# Designing a minibinder against a Staphylococcus ORF6C domain-containing protein

The target is an ORF6C domain-containing protein from Staphylococcus.

Target sequence: IESVKADVIDLKDNQKLDAGEYGLVTKTIHQRVAYIRQIHGLPNSKEVNKPLYKNINNDVNTMAGIKTRTQLRQKHFNDVMEIITNWFPSQSTMYVIRQLEMDFEEGNE

Starting binder: MSKFEEEVVEEIKYILDVKEEAKGNPELAKKGRKMLNFQLKELGYFADSSKEKAMVKMLFKMAKEI

Backbone model:
């Protein structure tokens, strides 16, 4: 009976996120990237978004021990949400963004 | 298979999962389509070739049919 309880709990923890939970993860990533653009005065362009999404997706996948976001399970949900809401780009990502920011300002001037 | 093509395959699997989950439930289907729009817009940032852009366009069409 206790073995069956442990198996049931393990199955719940390893269940896939439902569409609502997965949608919240996706929306929160989108909102966080938009916030990062806002605080750096960056445009909503492919050249800016690509490195940002690459970096946040890699950080989420690494923390959850997965290769793709679709592999997220119930046990990861709260930790992943916390990572996203506190996320800042890596130093290398910021370097790429700063180069784009310099090129953008130069083009305006 | 490229890394981008691997992502497309995973996205196809996910779209089909969302379609099955939302079957017979118009409100859940609407939420699923909205969520997929965010994901596919994100994936589109990584589509560089005309072939890759066509794959993303196909995925948007699939998501609309949910």
């Amino acid at each position: 009976i206790e073995s069956v309880k442990a198996d049931v709990i393990d199955l719940k923890d390893n269940q896939k996120l439902d569409a609502g939970e997965y949608g919240l993860v996706t929306k929160t990533i989108h909102q966080r990237v938009a916030y990062i653009r806002q605080i750096h005065g960056l445009p909503n362009s492919k050249e800016v978004n690509k490195p940002l999404y690459k970096n946040i997706n890699n950080d989420v996948n690494t923390m959850a021990g997965i290769k793709t976001r679709t592999q997220l399970r119930q046990k990861h949900f709260n930790d992943v949400m916390e990572i996203i809401t506190n996320w800042f780009p890596s130093q290398s990502t910021m370097y790429v963004i700063r180069q784009l920011e310099m090129d953008f300002e130069e083009g305006n001037e | 298979m490229s890394k981008f093509e691997e992502e497309v395959v995973e996205e196809i699997k996910y779209i089909l999962d969302v379609k099955e989950e939302a079957k017979g439930n118009p409100e859940l289907a609407k939420k699923g389509r909205k969520m997929l729009n965010f994901q596919l817009k994100e994936l589109g940032y990584f589509a560089d070739s005309s072939k890759e852009k066509a794959m993303v366009k196909m995925l948007f069409k699939m998501a609309k049919e949910i």

Every structure here, and every verdict on whether a mutation helps, harms or preserves binding, is computed rather than measured.

## 1. p.Glu42Val + p.Gly44Tyr + p.Phe46Gln

How does the binder respond to these three mutations in helix 2?

The variant underperforms the starting design in silico, so the start remains the parent, the design on which the next variant is built. Neither can be placed reliably on the target, leaving no contacts to explain the difference.

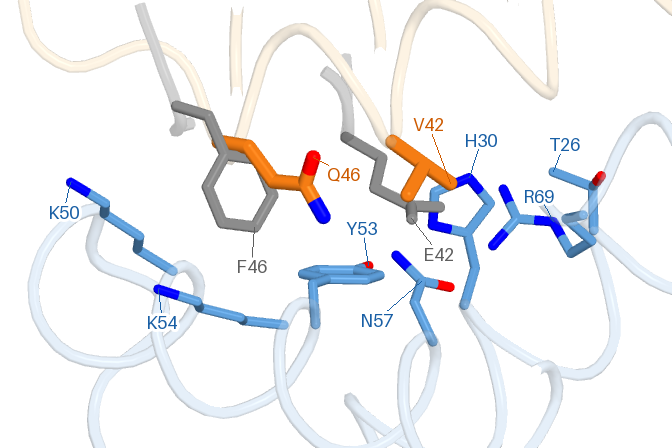
Binder p.Glu42Val + p.Phe46Gln, with old side chains gray and new ones orange, near target His30, Tyr53 and Arg69 in blue. These views use one predicted model apiece and draw its polar contacts as dashes; the text follows the consensus of the predictions, so the two can differ.

## 2. p.Glu10Lys + p.Glu42Tyr

What follows from reversing a charge in helix 1 and making an acid aromatic in helix 2?

This pair underperforms in silico and is dropped. The binder loses two acids, but without a trustworthy model of either complex, the effect cannot be traced to the interface.

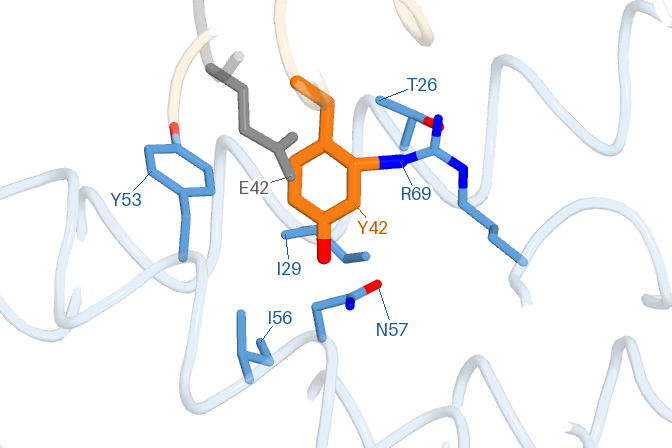
Binder p.Glu42Tyr near target Ile29, Tyr53 and Arg69.

## 3. p.Asp17Asn + p.Glu42Phe + p.Tyr45Asp

Suppose helix 1 loses an acid, while helix 2 gains a ring at 42 and trades one for an acid at 45. What happens?

In silico, the variant underperforms, and the parent stays. The binding arrangement is again too uncertain to suggest a cause.

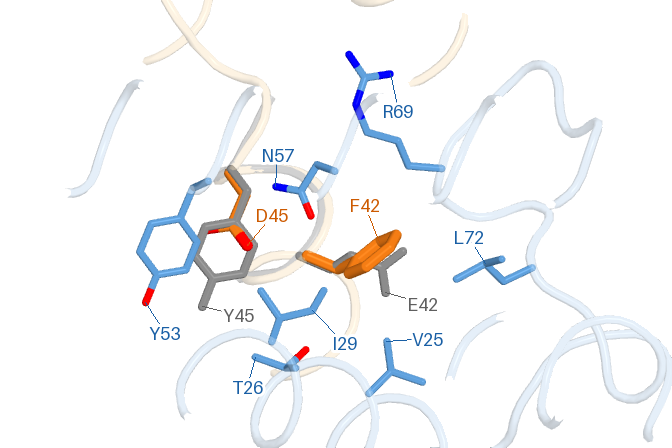
Binder p.Glu42Phe + p.Tyr45Asp, with the old binder overlaid on the new pose, near target Ile29, Tyr53 and Arg69.

## 4. p.Asp17Glu + p.Lys34Glu + p.Phe38Leu

What comes of a longer acid in helix 1, plus a reversed charge and a smaller hydrophobic residue in helix 2?

The variant outperforms the parent in silico and replaces it. A credible complex now emerges. Binder Glu17 forms a salt bridge with target Lys16, while binder Leu38 rests against target His30 and hydrogen-bonds to it through the backbone. Binder Glu34 makes no lasting contact. Glutamate's extra reach or leucine's smaller bulk may help, but neither is tested alone.

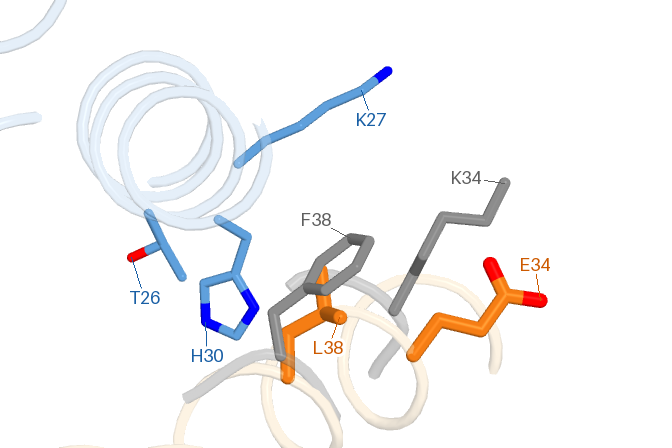
Binder p.Phe38Leu + p.Lys34Glu with target Thr26, Lys27 and His30.

## 5. p.Ala47Glu

How does an acid fare in the loop after helix 2?

It underperforms severely in silico and is discarded. The backbone of binder Ala47 hydrogen-bonds to target Lys46, whereas the variant has no dependable placement. An acid might seem suited to a region with lysines, so charge pairing does not explain the result. Perhaps the larger side chain disturbs the loop.

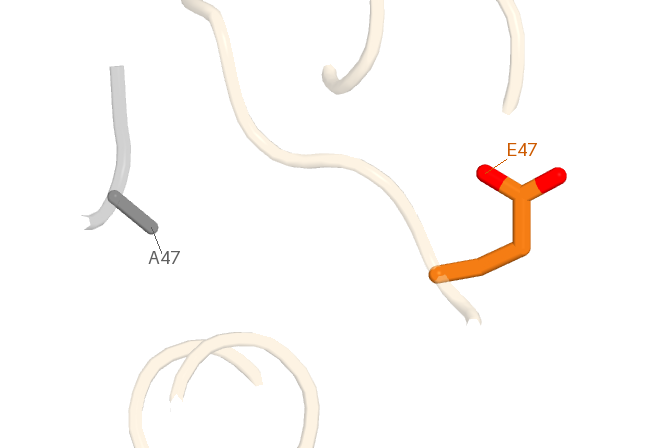
Binder p.Ala47Glu overlaid on the parent's pose, with no target residue close enough to draw.

## 6. p.Phe46Ala

What happens when the ring at the end of helix 2 shrinks to a methyl group?

The variant underperforms in silico, so Phe46 stays. This binder ring lies against target Lys50, Tyr53 and Lys54, while alanine only grazes Lys50. Lysine's long hydrocarbon stem and tyrosine's ring offer a nonpolar surface that phenylalanine probably covers better. New packing elsewhere, including binder Met35 against target Tyr22, apparently does not compensate.

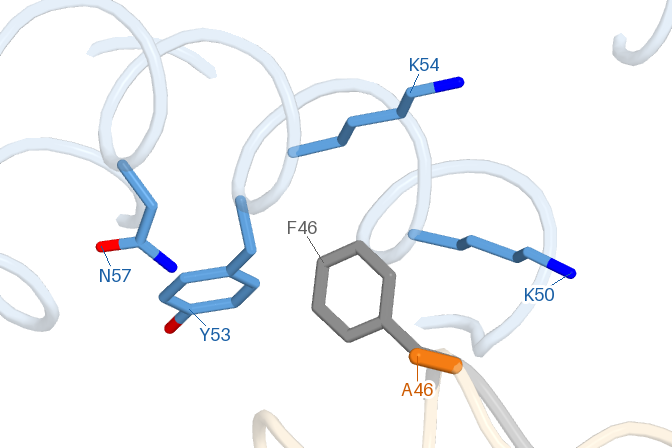
Binder p.Phe46Ala facing target Lys50, Tyr53 and Lys54.

## 7. p.Leu38Ala + p.Phe46Asn + p.Asp48Asn

How does the design respond to losing two large hydrophobic side chains from helix 2 and a charge from the loop?

It underperforms by a wide margin in silico and is set aside. In the parent, binder Leu38 and Phe46 supply packing, and binder Asp48 forms a salt bridge with target Lys50. The variant removes the chemistry for those interactions and no longer docks convincingly. Each mutation's share is unknown.

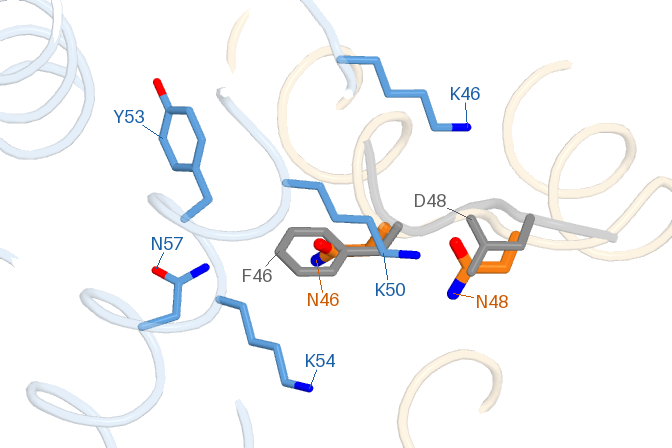
Binder p.Phe46Asn + p.Asp48Asn overlaid on the parent's pose, near target Lys46, Lys50 and Tyr53.

## 8. p.Ile12Val + p.Met35Phe

What is the effect of a shorter branched residue in helix 1 and a new ring in helix 2?

Together they outperform the parent in silico, and both are carried forward. Binder position 12 has no persistent target contact in either form. Binder Phe35, like the methionine, sits against target Gly23, although binder Gln39 loses its hydrogen bond to target Thr26. Glycine leaves room on a helix surface that a flat ring could fill, a plausible explanation that does not exclude a role for Val12.

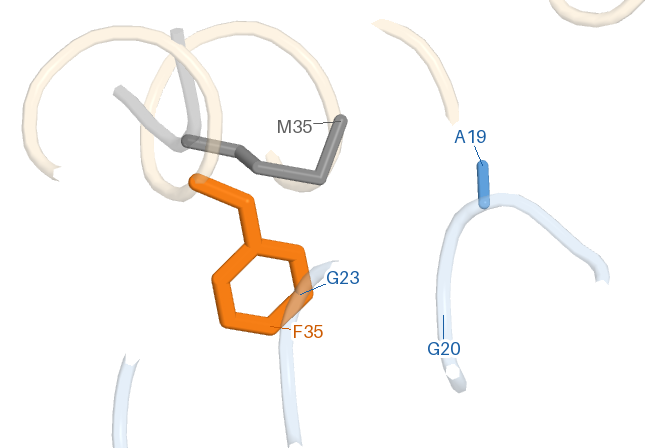
Binder p.Met35Phe beside target Ala19, Gly20 and Gly23.

## 9. p.Glu7Tyr + p.Glu17Ile + p.Tyr45Asp

What if helix 1 gives up two acids and helix 2 gains one?

The variant underperforms heavily in silico and is not kept. In the parent, binder Glu7 touches target Thr68, and binder Glu17 pairs with target Lys16. Binder Tyr45 lies against target Lys46, Asn49 and Tyr53, hydrogen-bonding to Asn49. The variant's placement is unreliable. Isoleucine cannot form a salt bridge and aspartate lacks tyrosine's broad surface, so several losses may combine.

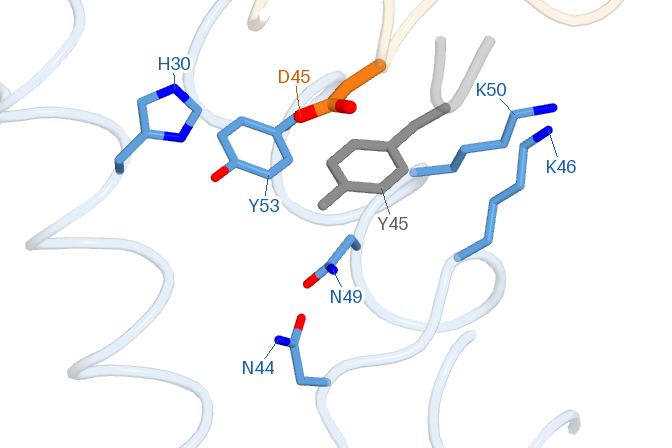
Binder p.Tyr45Asp near target Lys46, Asn49 and Tyr53.

## 10. p.Val12Ala + p.Tyr14Lys + p.Gln39Met

Where do an alanine and a lysine in helix 1, with a methionine in helix 2, leave the design?

It roughly matches the parent in silico, and the parent is retained. Binder Lys14 keeps tyrosine's contact with target Thr70, but loses those with target Ala19 and Tyr22, including a hydrogen bond to the Ala19 backbone. Binder residue 39 moves from target Thr26 to Arg69. Binder Glu42 gains packing with target His30, while binder Tyr45 loses it with target Lys46. Gains and losses may cancel.

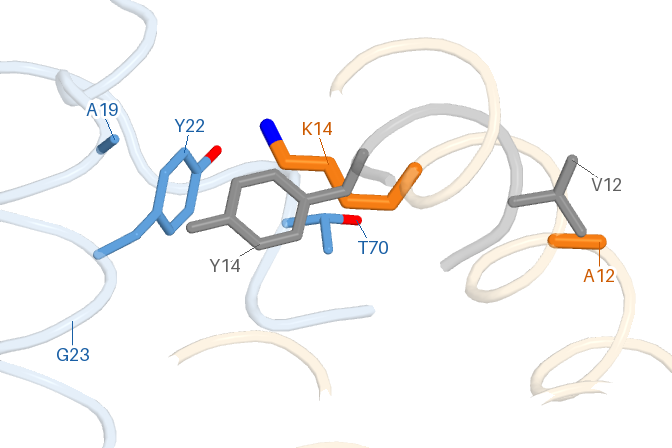
Binder p.Tyr14Lys + p.Val12Ala with target Ala19, Tyr22 and Thr70.

## 11. p.Phe35Met + p.Phe46Gln

What happens when both phenylalanines of helix 2 become flexible chains?

In silico this variant underperforms sharply, and both rings stay. They cover separate target patches, Phe35 at target Gly23 and Phe46 around target Tyr53, and without them no convincing complex is modelled. Methionine at 35 allows docking in variant 4, which casts suspicion on polar Gln46 without isolating it.

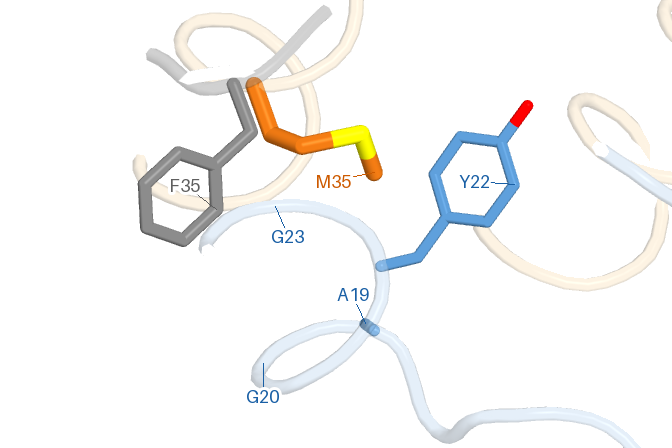
Binder p.Phe35Met beside target Tyr22 and Gly23.

## 12. p.Glu21Lys

What does a single charge reversal late in helix 1 do?

The variant underperforms greatly in silico and is rejected. Binder Glu21 only brushes target Ala19, and lysine makes no stable contact, so the contacts do not explain so large an effect. Longer-range electrostatics or charge balance within the binder could be involved.

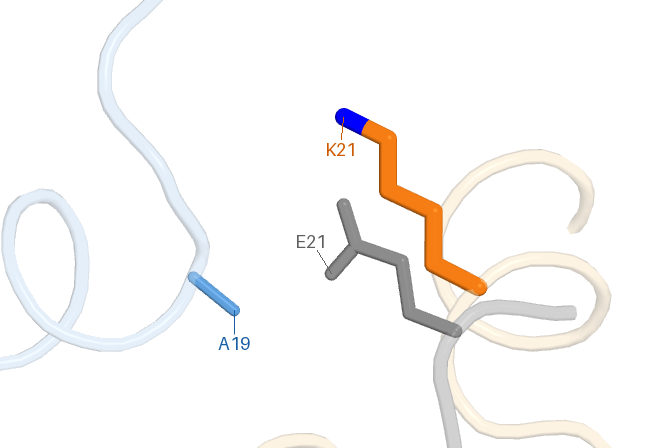
Binder p.Glu21Lys near target Ala19.

## 13. p.Leu36Val

How much does shortening one aliphatic side chain in helix 2 matter?

The variant outperforms by a large margin in silico and becomes the parent. Neither leucine nor valine steadily touches the target, but binder Lys31 gains contact with target Ala19. The benefit belongs to this lone mutation and seems indirect, perhaps arising from how the binder's helices settle together.

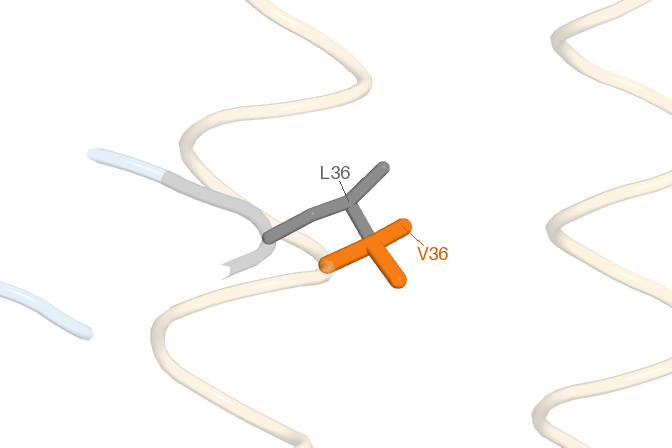
Binder p.Leu36Val, with no target residue near enough to show.

## 14. p.Leu28Glu + p.Glu42Leu

What if a leucine and a glutamate in helix 2 trade places?

The swap underperforms drastically in silico and is abandoned. Binder Glu42 hydrogen-bonds to target His30 and Asn57 and forms a salt bridge with target Arg69. Leucine offers only packing, against target Ile29, Tyr53 and Arg69. Binder position 28 loses a faint contact with target Ala19. The whole binder shifts, gaining contacts at target Lys67 and Thr68 but losing others, including the salt bridge to target Lys16. Losing the polar network at 42 is a likely cause, though Glu28 may contribute.

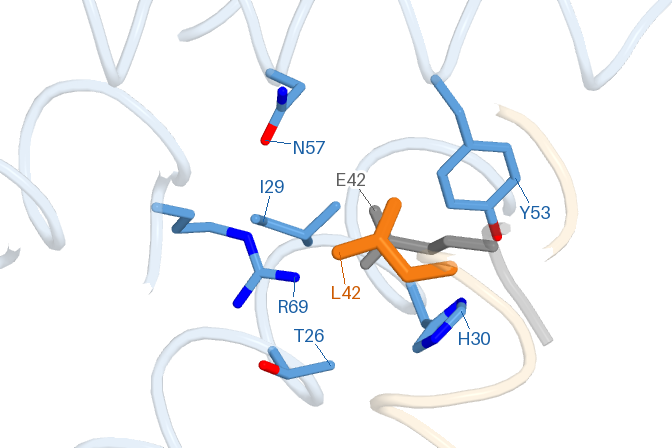
Binder p.Glu42Leu among target His30, Tyr53, Asn57 and Arg69.

## 15. p.Lys3Glu

How does a charge reversal near the start of helix 1 fare?

It underperforms in silico, leaving the parent unchanged. Binder Lys3 skims target Lys67, so an acid might be expected to find a partner there, yet Glu3 forms no steady contact. Binder Gln39 even regains its hydrogen bond to target Thr26. These contacts leave the decline unexplained.

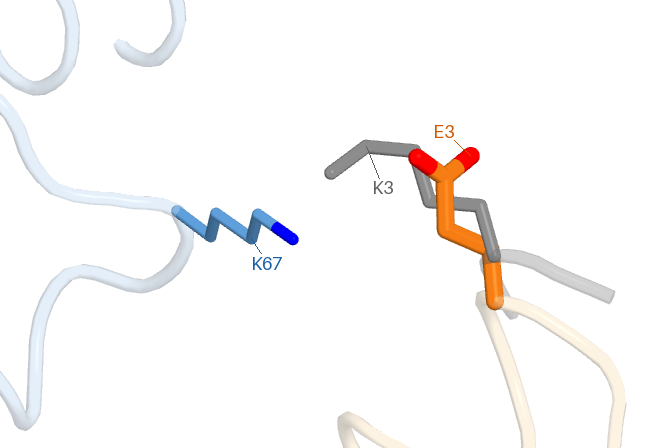
Binder p.Lys3Glu near target Lys67.

## 16. p.Glu17Gln + p.Glu42Met

What results from replacing glutamates in helices 1 and 2 with neutral residues of similar length?

The variant underperforms in silico, and both acids remain. Binder Gln17 touches target Ala19 instead of pairing with target Lys16. Binder Met42 keeps only the packing against target Tyr53. Elsewhere, binder Glu10 and Tyr14 gain hydrogen bonds, while binder Tyr14, Lys31 and Phe35 lose some packing. Similar length apparently cannot replace charge, although the two sites are not separated here.

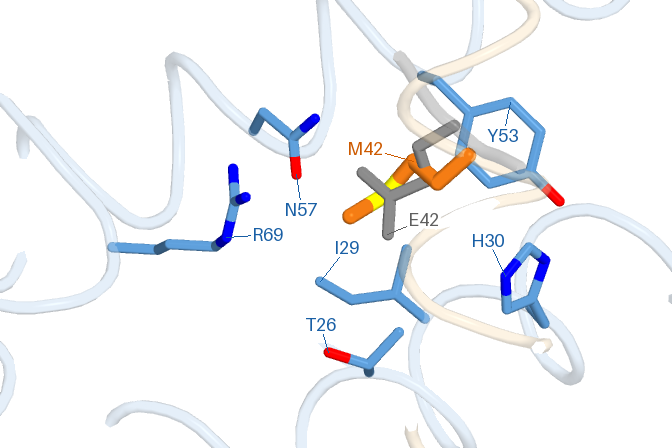
Binder p.Glu42Met among target His30, Tyr53, Asn57 and Arg69.

## 17. p.Leu38Gly + p.Met55Gln

What happens with a glycine inside helix 2 and a more polar residue in helix 3?

This combination outperforms in silico and is adopted as the parent. Binder Gly38 gives up leucine's packing against target Thr26, Lys27 and His30, but retains the backbone hydrogen bond to His30, which needs no side chain. Binder position 55 has no sustained target contact before or after. Less bulk at 38 may ease the fit, or Gln55 may act through the fold. The result also suggests that losing leucine is not the main problem in variant 7.

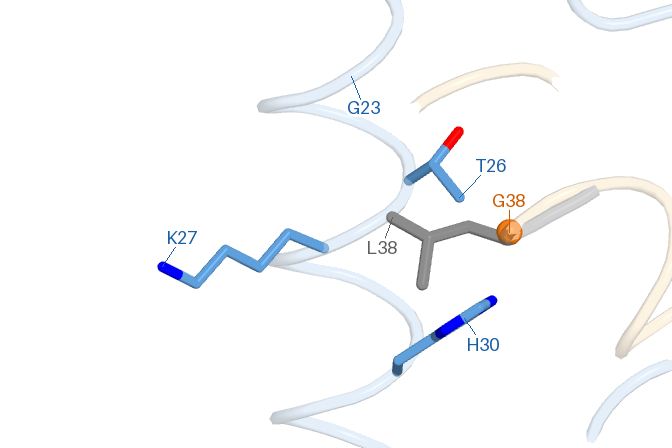
Binder p.Leu38Gly opposite target Thr26, Lys27 and His30.

## 18. p.Tyr14Gln + p.Ala47Val

How do an amide in helix 1 and a branched residue in the loop perform?

They underperform the parent in silico and are dropped. Binder Gln14 touches and hydrogen-bonds to target Thr70, but lacks tyrosine's contact with target Tyr22. Binder Val47 preserves the backbone bond to target Lys46. Despite new packing by binder Val18 and Leu28, the salt bridge to target Lys16, the hydrogen bond to target Asn49 and packing at target Thr68 disappear. Either mutation could drive these scattered losses.

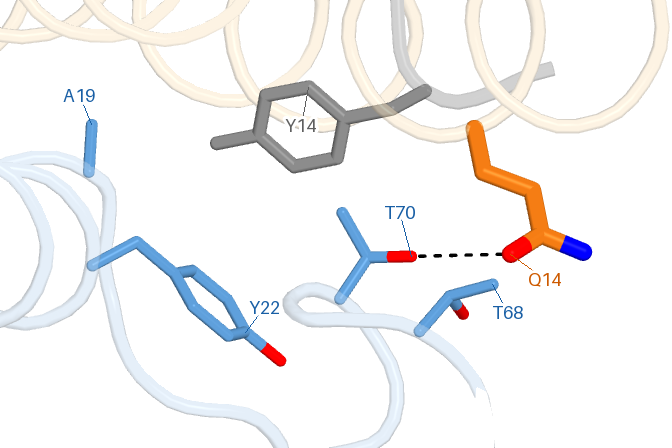
Binder p.Tyr14Gln near target Tyr22 and Thr70.

## 19. p.Ala47Glu

What does the loop mutation from variant 5 do in the current parent?

Once again it underperforms severely in silico, and alanine stays. The parent has the backbone hydrogen bond from binder Ala47 to target Lys46, while the variant cannot be positioned with confidence. The same result in two backgrounds suggests that this loop position tolerates glutamate poorly.

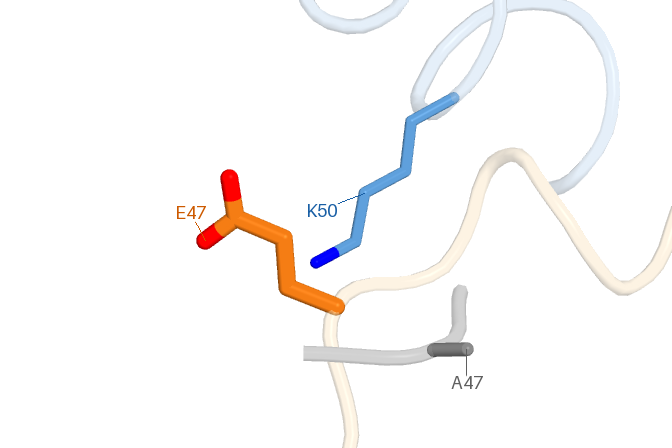
Binder p.Ala47Glu overlaid on the parent's pose, near target Lys50.

## What this target wants from a binder

The best design is variant 17, which far outperforms the start in silico and has a confidently predicted interface. It carries p.Ile12Val + p.Asp17Glu + p.Lys34Glu + p.Met35Phe + p.Leu36Val + p.Phe38Gly + p.Met55Gln.

Final binder: MSKFEEEVVEEVKYILEVKEEAKGNPELAKKGREFVNGQLKELGYFADSSKEKAQVKMLFKMAKEI

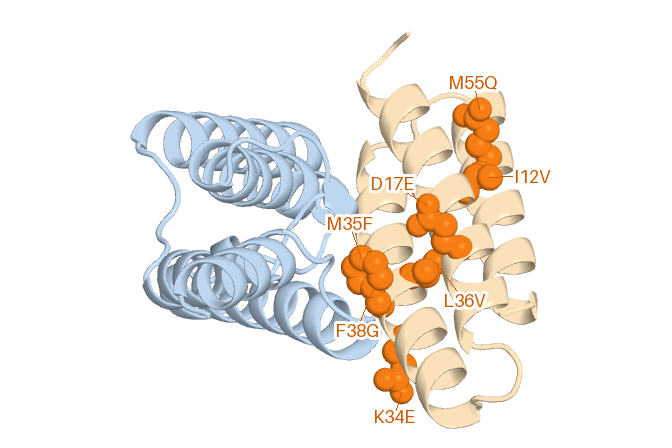
The final complex, with the target pale blue, the binder pale orange and side chains that differ from the start as orange spheres.

The predictions favor an interface centered on binder helix 2. Position 42 is best served by glutamate, which engages target His30, Asn57 and Arg69, with binder Gln39 also bonding to Arg69. Aromatic residues flank it: binder Phe35 over target Tyr22 and Gly23, and binder Tyr45 and Phe46 around target Tyr53 and the nearby lysines. Binder position 38 bonds through its backbone and can be glycine.

At the edges, the models favor acids that reach target lysines: binder Glu17 for Lys16, and binder Asp48 for Lys46 and Lys50. Alanine suits binder position 47. Binder Tyr14 adds packing at target Tyr22 and Thr70, though lysine is tolerated there in one combination. Binder Val36 and Glu21 are preferred despite little or no direct contact.

The predictions argue against hydrophobic replacements at binder position 42, small or polar residues at 46, glutamate at 47 and charge reversals at 3 or 21. Removing the acids at 17 or 48, or the ring at 45, also looks unfavorable, although that evidence, like the evidence at 42, comes only from combined mutations.